Substitutions in a minibinder against coenzyme A pyrophosphatase

The target is coenzyme A pyrophosphatase from Oceanospirillaceae.

Target sequence: MGIPLSHFFCISDLQQRLENFTPSSIAQELPEAAVLLALTASEQEPEIIFTQRSAHLTSHAGQVAFPGGKKDPEDIDLYQTALREAEEEIALPRNSVQLLGQLSQVVSRQGILVNPYIGLVEGEHELLANEGELDAIFHVPVSHFLSTPPDCFDCIKHPGGALYIPCYFYDEFEIWGLSAMILSEFLEVGFDAGFDLWEKPADSKIRYR

Starting binder: QRSRKSRRARRQIMFQLAILMFSFIMRRLEAEANGGDKEELRKMFEKIFDEAFEKLEKIEKEEQ

This is the structural model for those sequences.
């Protein structure tokens, strides 16, 4: 798939790719949210920070997600929404995050327009899960996603055929759905992962949704 | 060099089309559950898809 990250990771290359990328947008009036795909600042093995929502929540219980939430009136823009929610959920200081870029808008199952932002976390921080909202915080090396094929694919039907969405298992966690779509675009734009979501993958487990 | 850039641009547009399709499916599911206007959704997404396909055709012509 890709070149091992330890040989070729360069934050400036990632920044340049994101600067040259034009995120797609959806011109529709929907409630908006933002999420932060946060990368730890390691030259050899940057990791993506994920959360697992509390099993006791009324929506999306137990699902893996990036830190994030809905826009508040006080937020100057949606990037600030992502930073505020990450600080609230995992105690990530807002001033420790450098914006690298933005990914395409995507609509959640609940009809919310999600705005993903890519941020580089500078320095070491002790992250703390907000126990009312999260069951866990976990990290996955970017190199894992680049060197390991998806564990399965979720098939979702549309009038002209189907989409096949990559899904990953990591430890006890499952990355699927909207979070997997955002992750996959990050990998495609940042690292030329080579995803083809329109074709049924060969020799892979398919889950039908 | 030019061929590599064209292939990357094509893959990015194709991936964005998949995101748009995912979003369309999510919006349709919500409209079916809540009685929304599916025809208006179809028209909006059809325009967005048409614009993306035009970009793909331009790239293919430039490769020839």
């Amino acid at each position: 798939m890709g070149i091992p990250l330890s040989h070729f990771f360069c934050i400036s290359d990632l920044q340049q790719r994101l600067e040259n990328f034009t995120p797609s947008s959806i011109a529709q009036e929907l409630p908006e949210a933002a999420v932060l795909l946060a990368l730890t600042a390691s030259e050899q093995e940057p990791e993506i920070i994920f959360t697992q929502r509390s099993a006791h929540l009324t929506s999306h219980a137990g699902q893996v997600a990036f830190p994030g939430g809905k826009k508040d009136p006080e937020d100057i823009d949606l990037y600030q929404t992502a930073l505020r929610e990450a600080e609230e959920e995992i105690a990530l200081p807002r001033n420790s995050v450098q914006l690298l870029g933005q990914l395409s808008q995507v609509v959640s199952r609940q009809g919310i327009l999600v705005n993903p932002y890519i941020g580089l976390v500078e320095g070491e921080h002790e992250l703390l899960a907000n126990e009312g909202e999260l069951d866990a915080i976990f990290h996955v090396p970017v190199s894992h996603f680049l060197s390991t094929p998806p564990d399965c694919f979720d098939c979702i039907k549309h009038p002209g055929g189907a989409l096949y969405i990559p899904c990953y298992f990591y430890d006890e966690f499952e990355i699927w759905g909207l979070s997997a779509m955002i992750l996959s675009e990050f990998l495609e734009v940042g690292f030329d992962a080579g995803f083809d979501l329109w074709e049924k993958p060969a020799d892979s487990k398919i889950r039908y949704r | 060099q030019r061929s590599r850039k064209s292939r990357r641009a094509r893959r990015q547009i194709m991936f964005q089309l998949a995101i748009l399709m995912f979003s369309f499916i999510m919006r349709r599911l919500e409209a079916e559950a809540n009685g929304g206007d599916k025809e208006e959704l179809r028209k909006m997404f059809e325009k967005i898809f048409d614009e993306a396909f035009e970009k793909l055709e331009k790239i293919e012509k430039e490769e020839q």

Every structure and binding outcome here is a computed prediction, untested by experiment.

What would you expect A18M+I25W+R27S to do to the starting binder, our first template? Weaken its predicted binding. In the first helix, M18 adds target L163 and M181 to alanine's contacts with L197 and W198. W25 trades target I156 for P159, and S27 keeps a hydrogen bond to target Q28 but loses L30 and V107. Crowding or lost packing could be responsible.

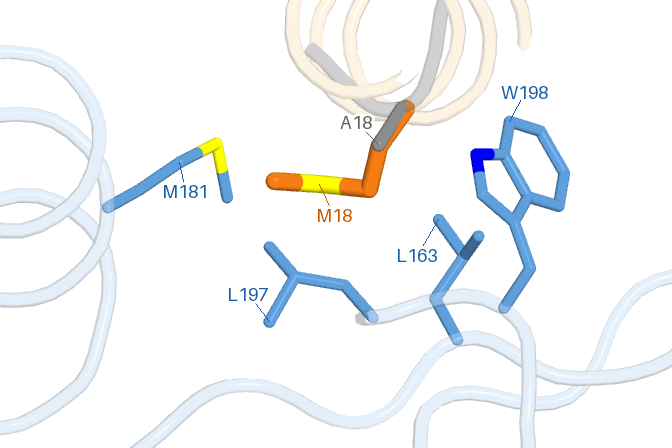
A18M beside target L163, M181, L197 and W198, with the old side chain gray, the new one orange and target residues blue. Dashes in these pictures mark polar contacts in a single prediction; only those that persist from model to model count as bonds in the text.

What is the verdict on S23A? Neutral, by prediction. Alanine still rests against target V107 but lacks the hydroxyl that bonded to its backbone, so that hydrogen bond seems dispensable. The template stays.

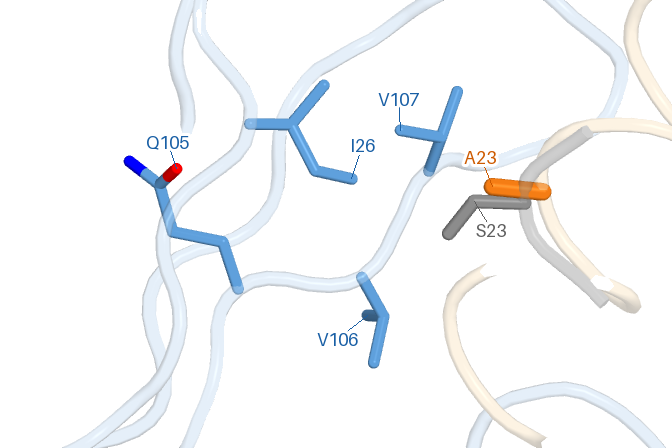
S23A near target I26, Q105, V106 and V107.

Does F15Y+A18V+F22Y affect binding? It seems to: modelled binding weakens. Y15 gains a hydrogen bond to the target's F195 backbone but loses E185, while V18 reaches target L163 and M181. Y22 keeps phenylalanine's neighbors without finding a partner for its hydroxyl. Burying a polar group or overfilling position 18 may be costly, but neither is tested alone.

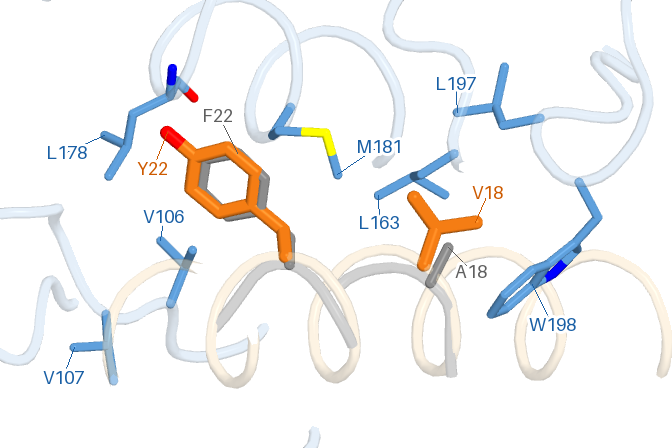
F22Y and A18V among target V106, L163, L178, M181, L197 and W198.

Does M14K weaken or strengthen binding? Neither; the prediction holds steady. Lysine preserves methionine's packing and backbone hydrogen bond with target W198 and adds a salt bridge to D196. The new charge pair may only repay the cost of shedding water, and it is not kept.

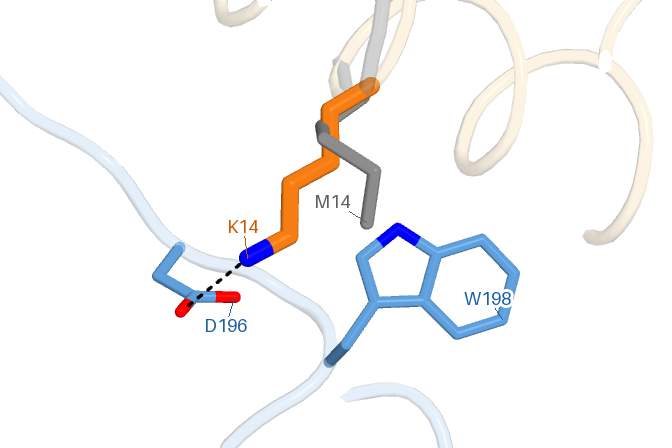
M14K beside target D196 and W198.

Does the L17I design bind more tightly or more loosely than the template? More tightly, in the model. Both side chains lie against target W198, and binder Q12 now touches target V189. Isoleucine's branching may fit the tryptophan better, though the contacts do not settle why. This design becomes the template.

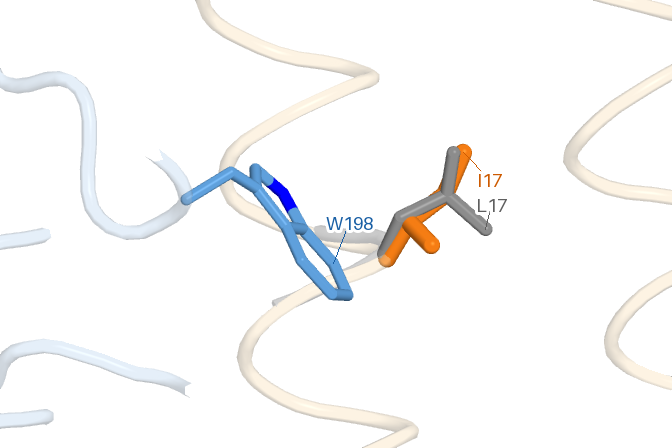
L17I beside target W198.

What might F22Y+E63L do to binding strength? Raise it, according to the prediction. Y22 keeps the largely hydrophobic pocket of target V106, I156, L178 and M181, and this time hydrogen-bonds to the L178 backbone. Position 63, in the second helix, has no steady target contact before or after. A satisfied hydroxyl is a plausible explanation, though an indirect effect of L63 cannot be excluded. Both substitutions enter the template.

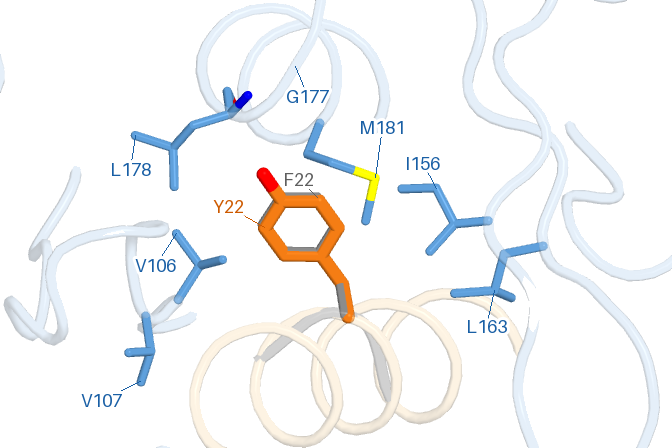
F22Y among target V106, I156, G177, L178 and M181.

How should Q16M+M26H+R27E be judged? Detrimental to predicted binding. Methionine cannot make Q16's hydrogen bonds to target S104 and the T22 backbone, and it also loses target F21. H26 gains bonds to the target backbone at V107 and R109, while E27 keeps arginine's partners. The losses at position 16 are a likely cause, though not an isolated one.

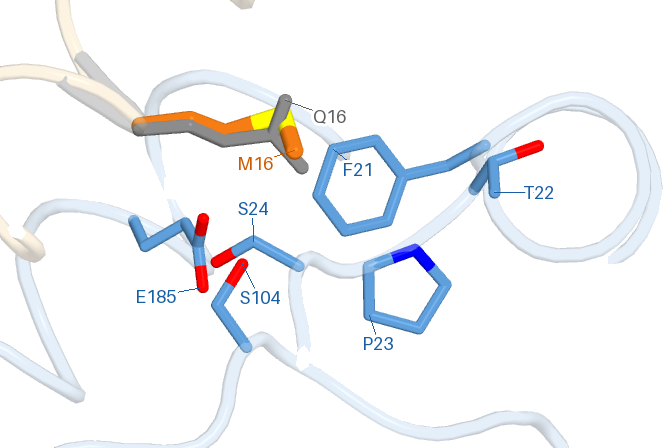
Q16M near target F21, T22, S24 and S104.

Does M21Y change how the binder holds the target? It doesn't appear to in the model. The ring lies against target H158, L163 and W198 just as methionine does, suggesting room for either. The template retains M21.

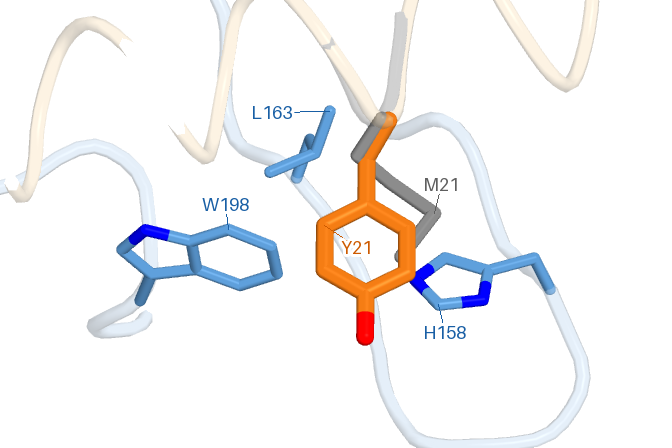
M21Y beside target H158, L163 and W198.

Is binding stronger or weaker with A18D+I19N+E30P? Far weaker by prediction, with no reliable bound arrangement emerging. Aspartate puts a charge where A18 met target L197 and W198, and asparagine puts a polar group where I19 met V106, M181 and E185. Proline replaces a glutamate that only grazed the target, but may disrupt the first helix. Any of these could contribute.

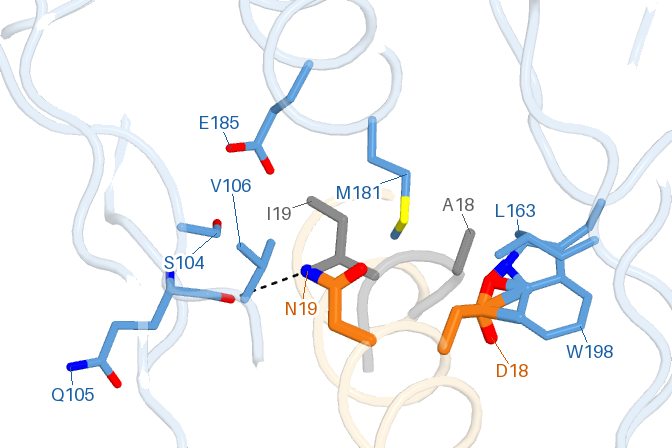
I19N and A18D near target V106, L163, M181, E185 and W198.

How does Q16R+I17A+A18V compare with the template? It is predicted to bind much more loosely. R16 keeps the bond to the target's T22 backbone but loses the one to S104. A17 hardly reaches target W198, which isoleucine lay against, and V18 adds target L163. Thinner packing, a lost hydrogen bond and extra bulk at position 18 may compound one another.

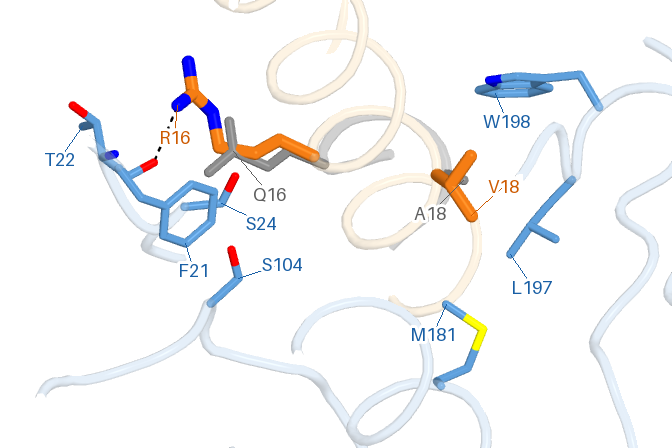
Q16R and A18V near target F21, T22, S24, S104, L197 and W198.

What would you expect from F15M+L29Y+L41I? Stronger computed binding. Flexible M15 keeps target S184, E185, F195 and L197 but gives up E188, against which binder R11 now packs. Y29 lies along target R109 as leucine did and adds hydrogen bonds to the K157 and R209 backbones. In the second helix, I41 loses a marginal touch with target Q28. The tyrosine's bonds may help, but credit belongs to the set, which joins the template.

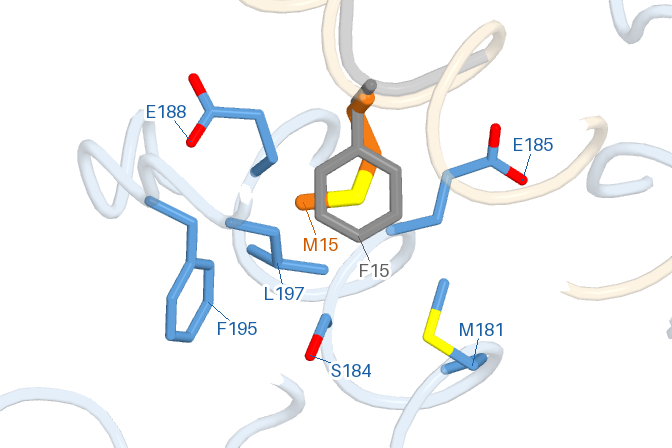
F15M among target S184, E185, E188, F195 and L197.

And the verdict on M21Y+I25V? Neutral in the model. Y21 now bonds to the target backbone at H158 and G161, while the shorter V25 loses target K157 and binder Y29 loses its bond to target R209. Gains and losses may cancel, and neither substitution is kept.

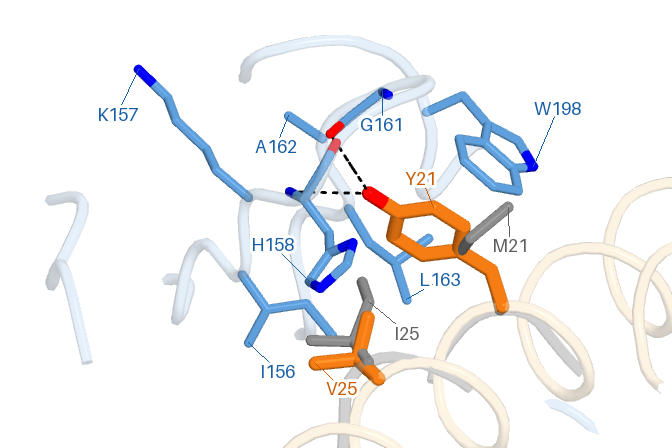
M21Y and I25V near target I156, K157, H158, G161, L163 and W198.

Does I25A affect binding? Not appreciably, by prediction. Isoleucine packed against target I156, K157 and H158, whereas alanine only brushes the first two. Binder M26 now reaches I156, perhaps compensating, and the template is unchanged.

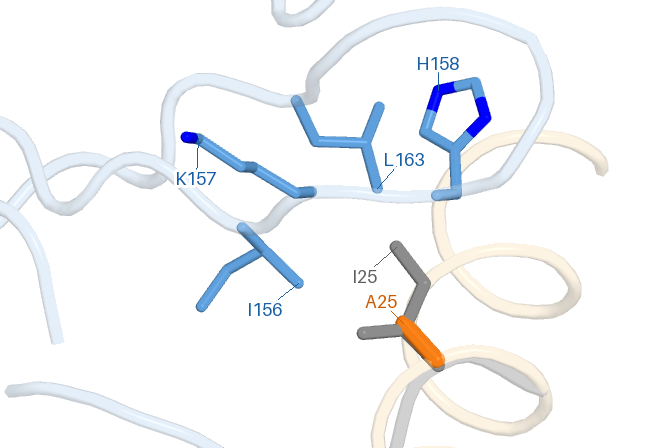
I25A beside target I156, K157 and H158.

Does M14K strengthen or weaken the present template? Neither; computed binding is again level. Lysine holds target W198 as methionine does and bridges to D196, while binder Y29 loses its bond to target R209. The salt bridge again brings no evident net gain, and M14 stays.

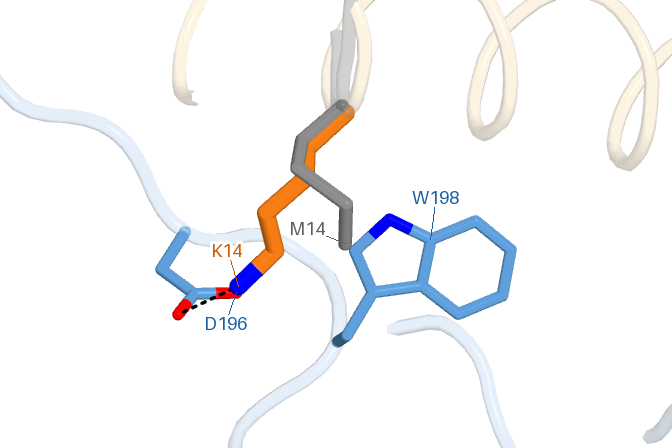
M14K with target D196 and W198.

Would I25V+R27A+M44N bind more tightly or more loosely? It is expected to bind about as well. V25 loses target K157, and A27 gives up arginine's contact with G111 and bond to the R109 backbone, only skimming V107. In the second helix, N44 still hydrogen-bonds to target Q28. New packing by binder F24 and M26 may offset the losses, and the template stands.

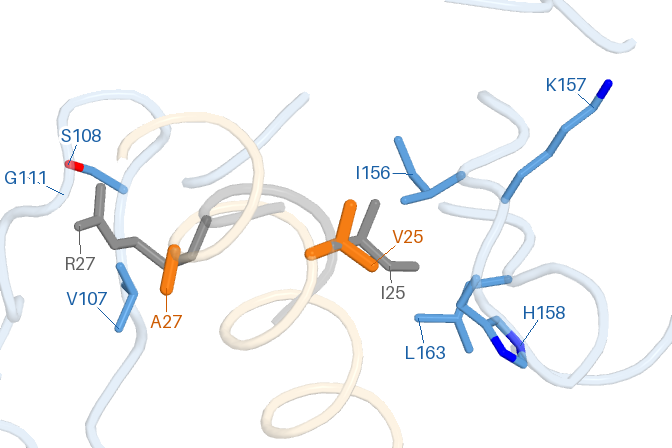
I25V and R27A near target V107, G111, I156, K157 and H158.

The best design carries F15M+L17I+F22Y+L29Y+L41I+E63L. It is predicted to bind far better than the start, through a confidently modelled interface.

Final binder: QRSRKSRRARRQIMMQIAILMYSFIMRRYEAEANGGDKEEIRKMFEKIFDEAFEKLEKIEKELQ

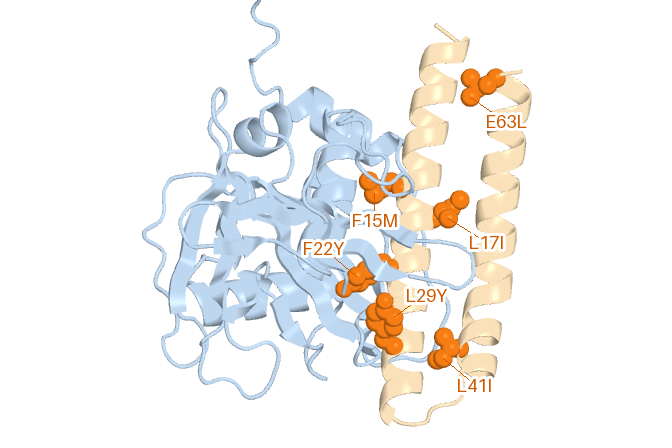
The whole final complex, with the target pale blue, the binder pale orange and side chains that differ from the start as orange spheres.

The predictions favor a binder whose first helix lays hydrophobic side chains along the target: isoleucine at 17 and a small alanine at 18 against target W198, methionine at 15 by F195 and L197, and isoleucine at 19 by V106 and M181. Tyrosines at binder positions 22 and 29 combine packing with hydrogen bonds to the target backbone. Binder Q16 supplies polar partners for target T22 and S104, while R8 and R11, never varied, pair with target D192, and R11 also with E188.

Binder positions 14, 21 and 23 tolerate the alternatives tried, and 25 and 27 can shrink to alanine with little predicted cost. The models argue against bulk or charge at 18, a polar residue at 19, replacing Q16, trimming I17 and proline within the helix, although each of these warnings comes from combined substitutions.